User: The target is an HTH DNA-binding domain-containing protein: MTNNNADNFYIERAKWLDYVHARRDFTHAEFRVAYFIVSKINPTDDCMWYSVKRIAKETPASLATVEKTIAKLDACRLILIGKRKIGRQTLDTYAFRMPLDAEDQAFKAEKKKRKKTGGRKRRVSKSEIRRVSKNET

The starting antibody Fv, each chain numbered sequentially: VH: EVQLVESGGGLVQPGGSLRLSCAASGFTLSNYHMSWVRQAPGKGLEWVANIDASSGNTYYLDSLKGRFTISRDNAKNSLYLQMNSLRAEDTAVYYCARRGFGGYGDTNPWGQGTLVTVSS VL: DIQMTQSPSSLSASVGDRVTITCRASQGIRYNLAWYQQKPGKAPKLLLYAASTLQSGVPSRFSGSGSGTDFTLTISSLQPEDFATYYCQQYYDIPWTFGQGTKVEIK

Here is the predicted structure of the unmutated complex.
Amino acid sequence: MTNNNADNFYIERAKWLDYVHARRDFTHAEFRVAYFIVSKINPTDDCMWYSVKRIAKETPASLATVEKTIAKLDACRLILIGKRKIGRQTLDTYAFRMPLDAEDQAFKAEKKKRKKTGGRKRRVSKSEIRRVSKNET
Amino acid sequence: EVQLVESGGGLVQPGGSLRLSCAASGFTLSNYHMSWVRQAPGKGLEWVANIDASSGNTYYLDSLKGRFTISRDNAKNSLYLQMNSLRAEDTAVYYCARRGFGGYGDTNPWGQGTLVTVSS
Amino acid sequence: DIQMTQSPSSLSASVGDRVTITCRASQGIRYNLAWYQQKPGKAPKLLLYAASTLQSGVPSRFSGSGSGTDFTLTISSLQPEDFATYYCQQYYDIPWTFGQGTKVEIK
């Protein structure tokens, strides 16, 4: 399972949603945010670039929930975060992807380590989950 | 089965123009973001230009803006690079490439390339 | 612009060796990184994308790792057909820049 293309986009999105839905480590609110994000991707653009603020408003969900969901999706490698220049603005883009089994296992192992250290530590470092949010109207 | 075939390269004087073509087969070109990438003889790879699938928005290496134009003809399933005001440093093999779905800049497949030589 | 610096610029290795090539980005690119193989007179061939995802048809001896600024390409057991030049490319932000290349030569 690799990049989505226009011919398979809807099948791959459905598989992605089923995978996220089946995971026990996403809350109902986090799934709602994940659903909203991928619902705004179309097969031709293959990504979306709504601001975090707009995602929060239109889901709806709190800004904190949206930020946590995006961070968790990125840590699981369920989304690819990039940039696009639109006019003079540079905006974050989000594309969905299925993680490799090794990547999923690495995430689960790291999460388990943080629980063992009694941590309020972040599950993933901020440098790995960089959020450069600029509002898009 | 998926193929990209470039053509239109050749020898040109400085200040001249060339139009490169890239014929796509086995896929619908307008469903994919498409790029031109060049490689000067004995040198590394350099991204030149991109055209977005749905919007048709174009992006260029800054040093090439105003001289190069990427475009496509959906009816012919073809990508083009119009190169004007050519300079010696534009001498390179020019590849067209289909961008990977879900990201910008990862590319597969590539064409075989067409050589552009700019010399007096 | 995001600069991509590969190390080493060249290396000599024997068939069967484990080869590691590194790529460093001048700023964070998350995992928006591809690796290409290029043989003389040929177009580049995509090996990996998203830092670690193997392209269909690429032998499993190729693997990739990393995120942020530091990335590696590993060939677990070098084969005669692997003597080539390897390029990394970031596609996080325009312009999408390549590393300068790493030439892998037979010892």
């Amino acid at each position: 399972m690799t990049n989505n293309n226009a011919d398979n986009f809807y099948i791959e999105r459905a598989k992605w949603l089923d995978y996220v839905h089946a995971r026990r480590d996403f809350t109902h609110a986090e799934f709602r945010v994940a659903y909203f994000i991928v619902s705004k991707i179309n097969p031709t653009d293959d990504c979306m670039w709504y601001s975090v603020k707009r995602i929060a408003k239109e889901t709806p969900a709190s800004l904190a929930t949206v930020e946590k969901t995006i961070a968790k999706l990125d840590a699981c490698r369920l989304i690819l975060i990039g940039k696009r220049k639109i006019g003079r603005q540079t905006l974050d883009t989000y594309a969905f992807r299925m993680p490799l089994d090794a990547e999923d296992q690495a995430f689960k192992a790291e999460k388990k380590k943080r629980k063992k250290t009694g941590g309020r530590k972040r599950r993933v470092s901020k440098s790995e989950i960089r959020r450069v949010s600029k509002n898009e109207t | 089965e998926v193929q990209l075939v470039e053509s239109g390269g050749g020898l040109v004087q400085p200040g001249g123009s060339l139009r490169l073509s890239c014929a796509a087969s086995g896929f619908t070109l307008s469903n994919y973001h498409m790029s031109w990438v060049r490689q000067a003889p004995g040198k590394g790879l350099e991204w030149v230009a991109n055209i977005d699938a749905s919007s048709g928005n174009t992006y260029y290496l800054d040093s090439l803006k105003g001289r190069f134009t990427i475009s496509r003809d959906n009816a012919k399933n073809s990508l083009y690079l119009q190169m004007n005001s050519l300079r010696a440093e534009d001498t390179a093999v020019y590849y067209c490439a289909r961008r990977g779905f879900g990201g910008y800049g990862d590319t597969n497949p590539w064409g075989q390339g067409t050589l552009v030589t700019v010399s007096s | 612009d995001i600069q991509m610096t590969q190390s080493p610029s060249s290396l000599s290795a024997s068939v069967g060796d484990r080869v590691t090539i590194t790529c460093r980005a001048s700023q964070g690119i998350r995992y928006n990184l591809a690796w290409y193989q290029q043989k003389p007179g040929k177009a580049p061939k995509l090996l990996l994308y998203a830092a670690s995802t193997l392209q269909s048809g690429v032998p499993s001896r190729f693997s990739g790792s990393g995120s942020g600024t530091d990335f590696t390409l590993t060939i677990s057991s070098l084969q005669p057909e692997d003597f080539a030049t390897y390029y990394c490319q970031q596609y996080y932000d325009i312009p999408w820049t390549f590393g300068q290349g790493t030439k892998v030569e037979i010892k």

Model: All structures and outcomes here are computed predictions, not experimental measurements.

User: Would heavy D52T+Y104F with light G28S help or hurt the interaction?

Model: Hurt badly, by prediction, leaving no reliable pose. Heavy Asp52 forms a salt bridge with target Arg84, and heavy Tyr104 hydrogen-bonds to it. Losing both carboxylate and hydroxyl may leave that arginine unsatisfied. Light Gly28 only grazes the target.

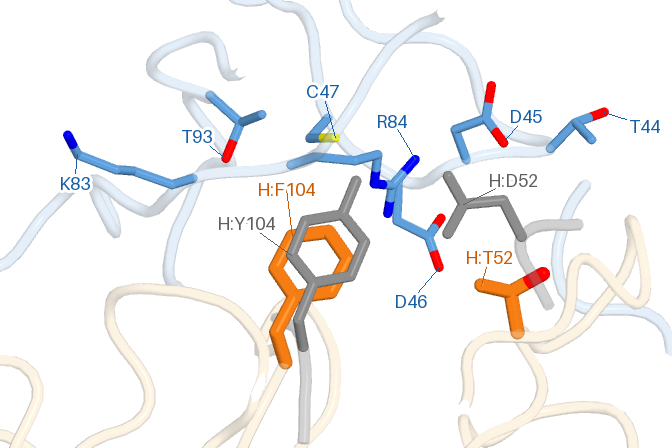
Heavy Y104F+D52T near target Asp46 and Arg84, with old side chains gray, new ones orange and target residues blue. Only one of the repeated predictions is pictured each time, with dashes for its possible hydrogen bonds; a bond that most other predictions lack is treated as absent in the text.

User: Does heavy Y32L+D52E+Y104L improve recognition?

Model: Yes, predicted recognition improves, and this becomes the parent sequence. The pose shifts. Heavy Glu52 keeps the bridge to target Arg84, Leu104 moves against target Asp46, and Leu32 gives up tyrosine's contact with target Asn5. Light Asp93 gains a bridge to target Lys85. No single mutation can take credit, but heavy Tyr104 appears replaceable.

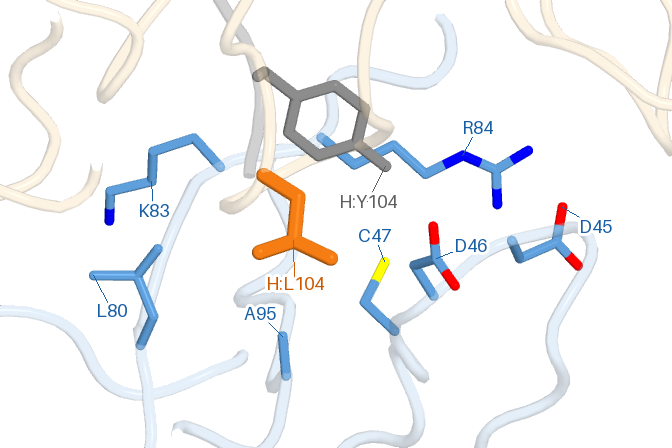
Heavy Y104L near target Asp46, Cys47 and Arg84.

User: Is binding enhanced by heavy N31H+S54R with light Q55L?

Model: No, predicted binding is greatly diminished, with no dependable pose. Heavy Ser54 hydrogen-bonds to target Asp45, and arginine may be too bulky there despite its complementary charge. The other positions contribute little contact.

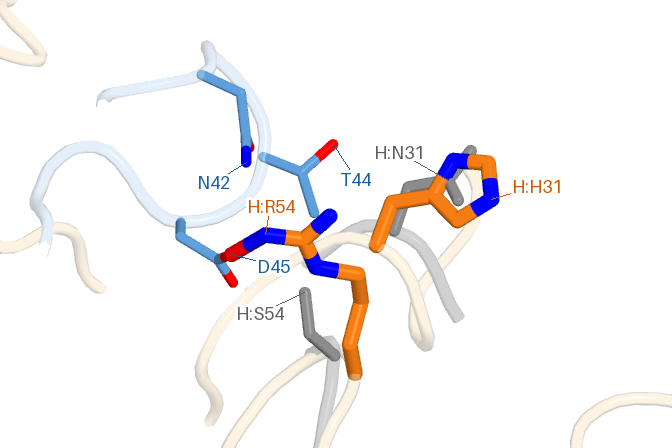
Heavy S54R+N31H near target Thr44 and Asp45.

User: Consider heavy E52Q with light N32D+Y92L. Do they raise, lower or preserve binding?

Model: They lower predicted binding sharply, and the pose becomes uncertain. Heavy Gln52 lacks the charge that pairs with target Arg84. In the parent, light Asn32 and Tyr92 hydrogen-bond to the backbone of target Ile81 and Lys83, respectively, so this round may also disturb the hold on that strand.

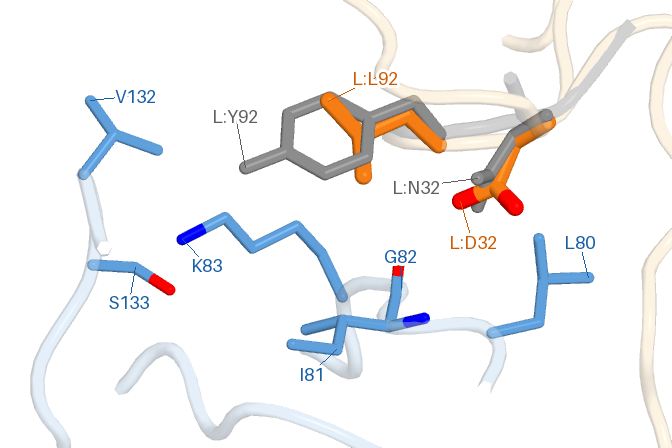
Light Y92L+N32D overlaid on the parent pose, near target Leu80 through Lys83.

User: Describe the change in predicted affinity from heavy E52H+G102S+L104V.

Model: Predicted affinity falls steeply, without a credible pose. Histidine removes the acidic partner of target Arg84, valine shortens the side chain against target Asp46, and serine may restrict heavy CDR-H3 near target Cys47. Their effects cannot be separated.

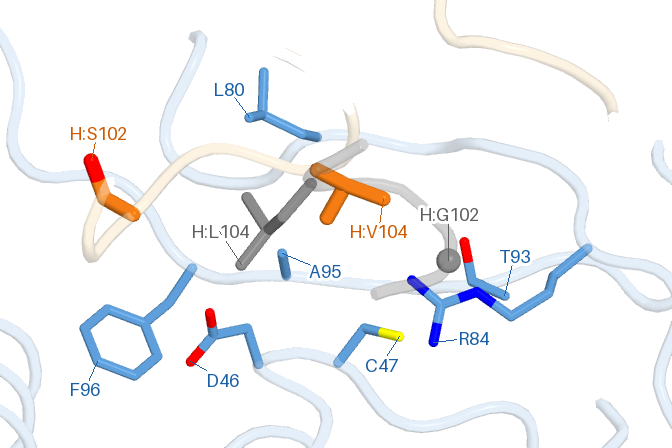
Heavy L104V+G102S near target Asp46, Cys47 and Thr93.

User: Would heavy N31G with light N32D+T53S help or hurt?

Model: Hurt greatly, the model predicts, with no trustworthy placement. Heavy Asn31 and light Thr53 only brush the target, so suspicion falls on light N32D. Asparagine can donate a hydrogen bond to the backbone of target Ile81, whereas aspartate cannot, and it brings charge beside target Leu80.

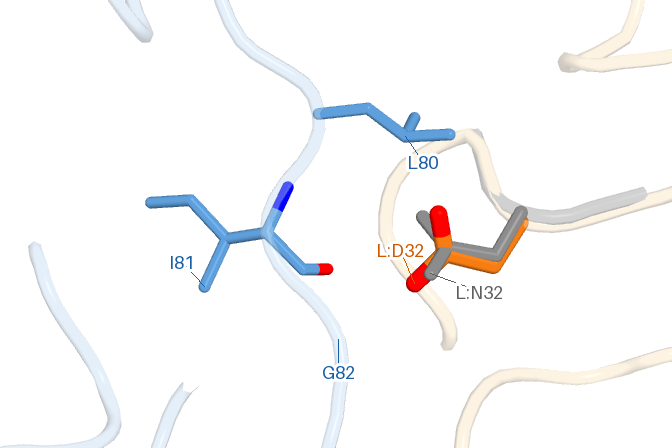
Light N32D overlaid on the parent pose, near target Leu80 and Ile81.

User: Does heavy F101R with light R30L+Y92E improve recognition?

Model: No, predicted recognition is far worse, and no convincing pose emerges. Light Arg30's bridge to target Asp74 is impossible for leucine. Charged residues also replace the rings of heavy Phe101, against target Cys47 and Trp49, and light Tyr92, against target Gly82 and Lys83.

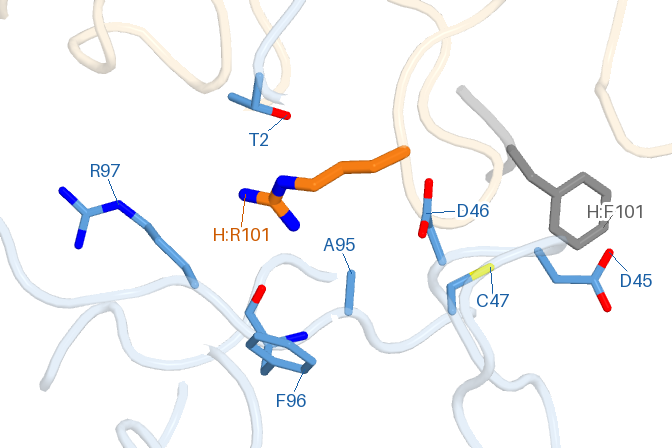
Heavy F101R overlaid on the parent pose, near target Asp45, Asp46 and Cys47.

User: Is binding enhanced by heavy S54E with light Y31F+D93G?

Model: No, predicted binding drops heavily, leaving the pose unresolved. Each mutation threatens a polar contact. Heavy Glu54 may repel target Asp45, light Phe31 lacks the hydroxyl that probably bonds to target Ile79's backbone, and light Gly93 cannot pair with target Lys85.

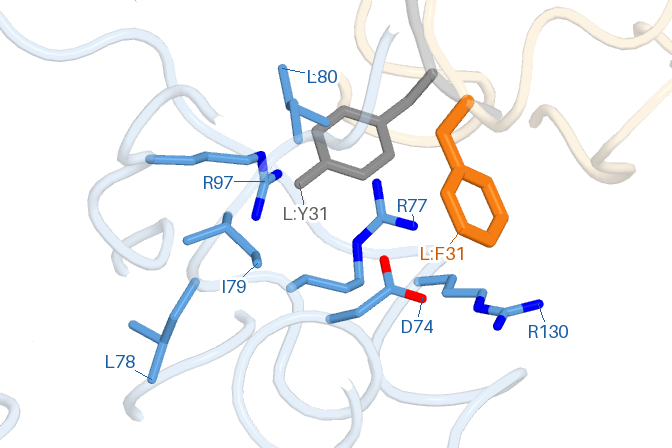
Light Y31F near target Arg77, Ile79, Leu80 and Arg97.

User: Consider heavy F27E+N31R+N108L. What happens to binding?

Model: Predicted binding rises, making this the parent sequence. Heavy Arg31 only skims target Asn3 and Thr44, and heavy positions 27 and 108 make no lasting contact before or after. The benefit may be indirect: the pose shifts, the backbones of heavy Phe101 and Gly102 bond to target Asp46, and heavy Glu52 nestles against target Arg84.

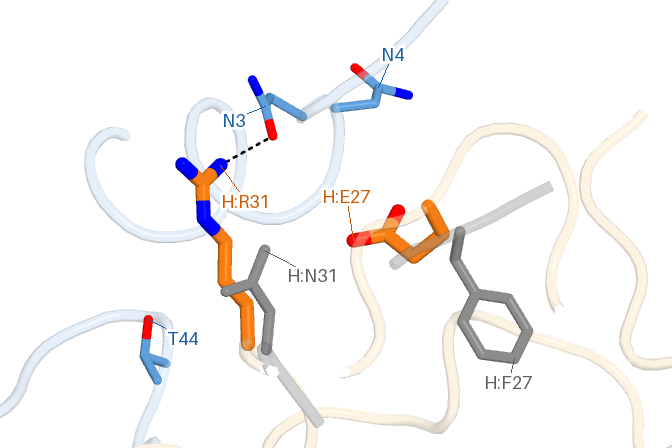
Heavy N31R+F27E near target Asn3, Asn4 and Thr44.

User: Describe the change in predicted affinity from heavy E27F+R31S with light Y92W.

Model: Predicted affinity falls a long way. Light Trp92 loses tyrosine's contact with target Ile81 and the backbone bond to target Lys83. The heavy substitutions have little direct contact, yet the pose shifts and heavy backbone bonds to target Asp45 and Asp46 disappear.

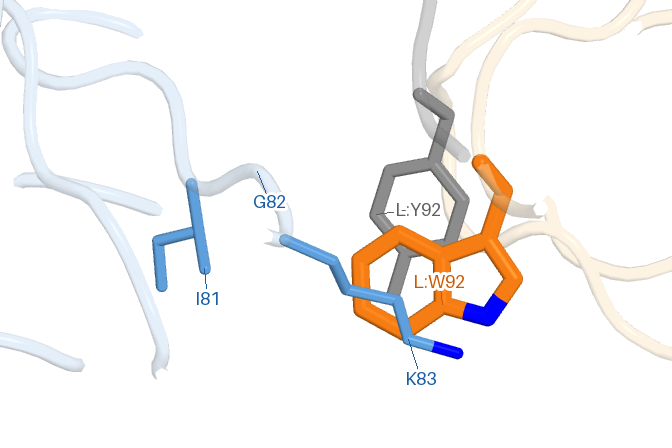
Light Y92W near target Ile81, Gly82 and Lys83.

User: Would light A50F+S52D+T53N help or hurt?

Model: Hurt, in the prediction, despite firmer contacts. Light Phe50 rests against target Leu80, Asp52 bridges target Arg77 and Arg97, and Asn53 trades contact with target Leu100 for a bond to Arg97. However, light Asp52 approaches the like-charged target Glu103, and light Tyr31 loses its bond to target Ile79, which may outweigh the gains.

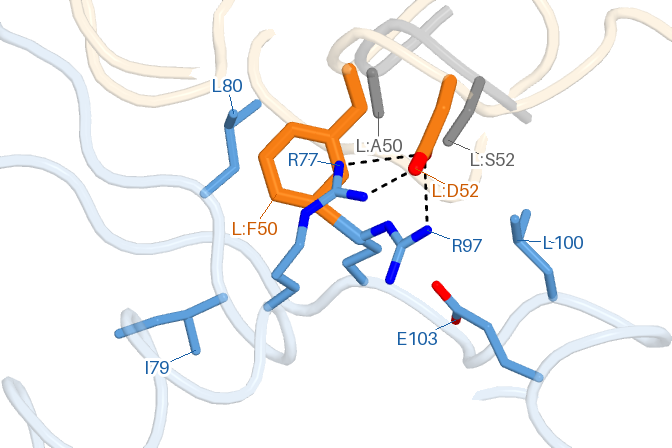
Light S52D+A50F near target Arg77, Leu80, Arg97 and Glu103.

User: Does heavy N57D+G105H with light Y92W improve recognition?

Model: No, predicted recognition is about the same, so the parent stays. The heavy substitutions barely engage the target. Light Trp92 again loses the backbone bond to target Lys83, while gains elsewhere, including heavy Leu104 bonding to target Asp46, may offset losses. Tryptophan alone therefore seems unlikely to explain round 10.

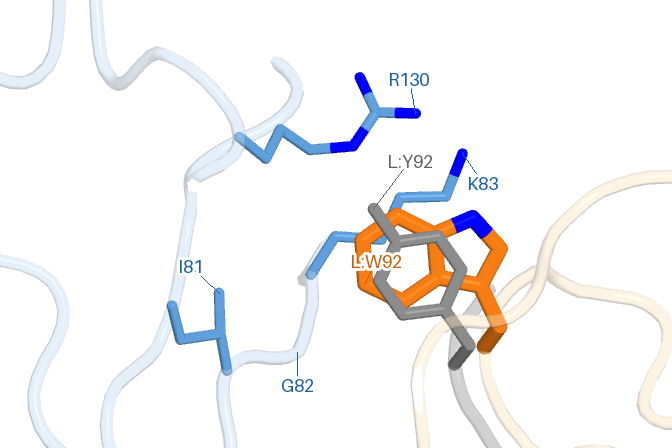
Light Y92W beside target Ile81, Gly82 and Lys83.

User: Is binding enhanced by heavy R31S+E52H with light Y92F?

Model: No, predicted binding is diminished. Light Phe92 preserves tyrosine's contacts, and heavy Ser31 bonds to target Asn3. The likelier costs are heavy His52 offering target Arg84 a hydrogen bond instead of a salt bridge, and heavy Ser54 losing its backbone bond to target Asp45.

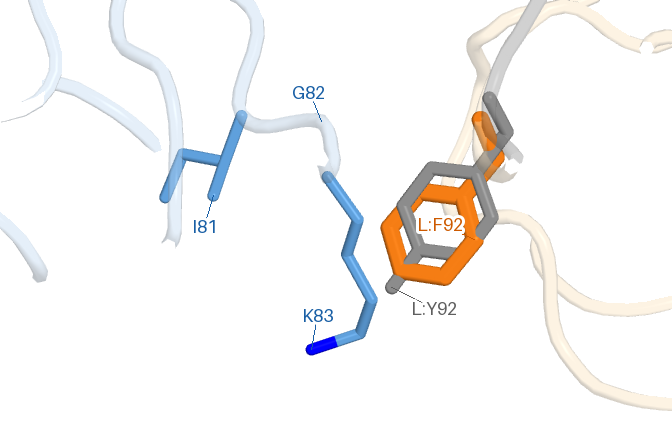
Light Y92F near target Ile81, Gly82 and Lys83.

User: Consider heavy R98S+F101R with light Y92L. How does binding respond?

Model: Predicted binding is much lower, and the pose shifts. Heavy Ser98 loses arginine's glancing contacts, while heavy Arg101 keeps the backbone bond to target Asp46 but leaves Cys47. Light Leu92 loses target Ile81 and the backbone bond to Lys83, and heavy His33 releases target Asp45.

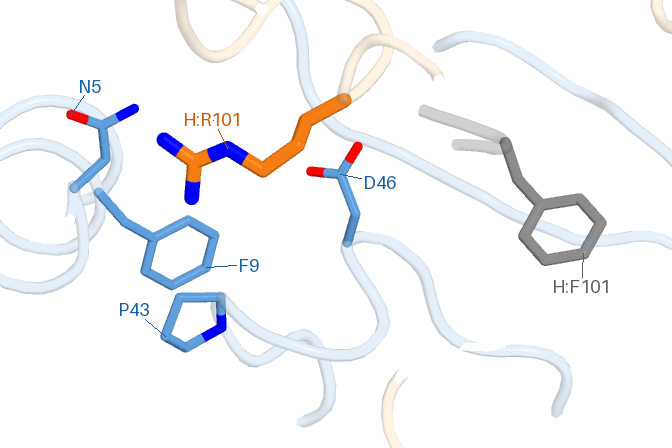
Heavy F101R, with the parent overlaid on the variant's pose, near target Phe9, Pro43 and Asp46.

User: Describe the change in predicted affinity from light R30Y+Y31H+Y92T.

Model: Predicted affinity falls drastically, with no reliable pose. Light Tyr30 cannot form a salt bridge with target Asp74. The smaller light His31 and Thr92 probably cover less of the target's Ile79–Lys83 strand than the tyrosines do.

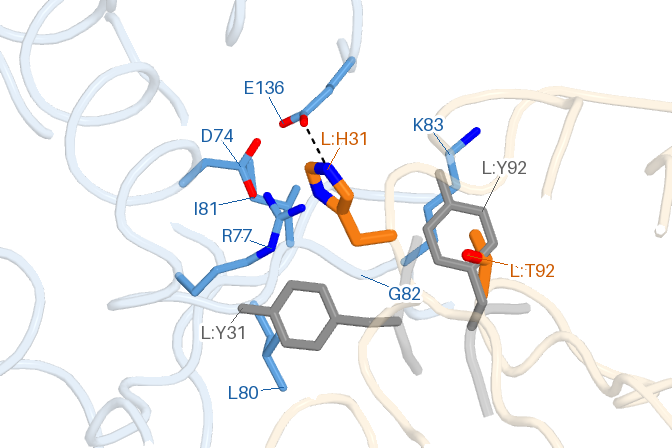
Light Y31H+Y92T near target Arg77 and Leu80 through Lys83.

User: Would heavy S54A+F101P with light T53N help or hurt?

Model: Hurt, according to the model. Heavy Ala54 loses serine's bonds to target Asp45. Heavy Pro101, lacking a backbone NH, loses the bond to target Asp46 and also leaves Cys47. Light Asn53 adds bonds to target Arg97 and Met98, apparently too little to compensate.

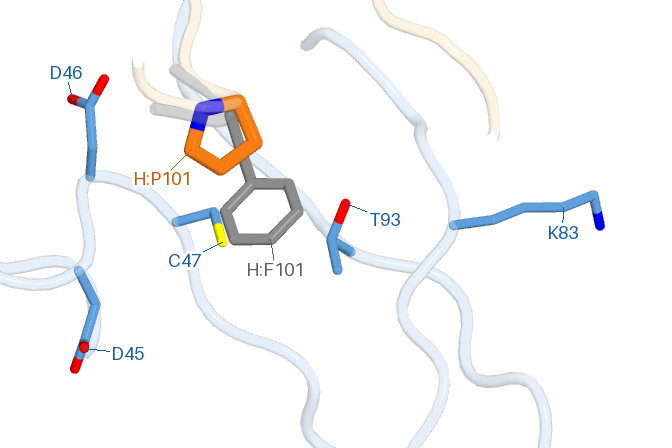
Heavy F101P near target Asp45, Asp46 and Cys47.

User: Which design is best overall, and what does this target want?

Model: The round 9 parent, carrying heavy F27E+N31R+Y32L+D52E+Y104L+N108L, is predicted to bind far better than the start: VH: EVQLVESGGGLVQPGGSLRLSCAASGETLSRLHMSWVRQAPGKGLEWVANIEASSGNTYYLDSLKGRFTISRDNAKNSLYLQMNSLRAEDTAVYYCARRGFGGLGDTLPWGQGTLVTVSS VL: DIQMTQSPSSLSASVGDRVTITCRASQGIRYNLAWYQQKPGKAPKLLLYAASTLQSGVPSRFSGSGSGTDFTLTISSLQPEDFATYYCQQYYDIPWTFGQGTKVEIK

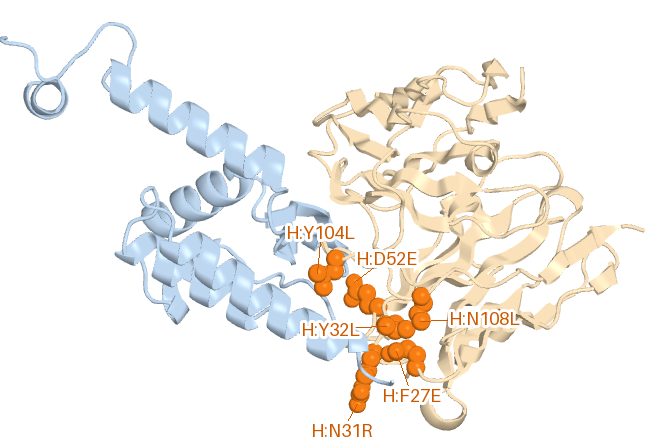
The final complex, with the target pale blue, the binder pale orange and side chains that differ from the start as orange spheres.

Because mutations come in groups, individual preferences remain inferences. On the heavy chain, the predictions favor an acid at 52 facing target Arg84, and His33 and a small hydrogen-bonding Ser54 at target Asp45. They also favor Phe101 and Gly102, whose backbones hold target Asp46, with hydrophobic Leu104 against target Phe9.

On the light chain, they favor positive Arg30 for target Asp74, Tyr31 and neutral Asn32 along target Ile79–Ile81, an aromatic ring at 92 over target Gly82 and Lys83, and acidic Asp93 for target Lys85.

They argue against removing those salt bridges, putting large charged residues at heavy 54, arginine or proline at heavy 101, or aspartate at light 32, and adding peripheral contacts at the expense of hydrogen bonds to the target's backbone.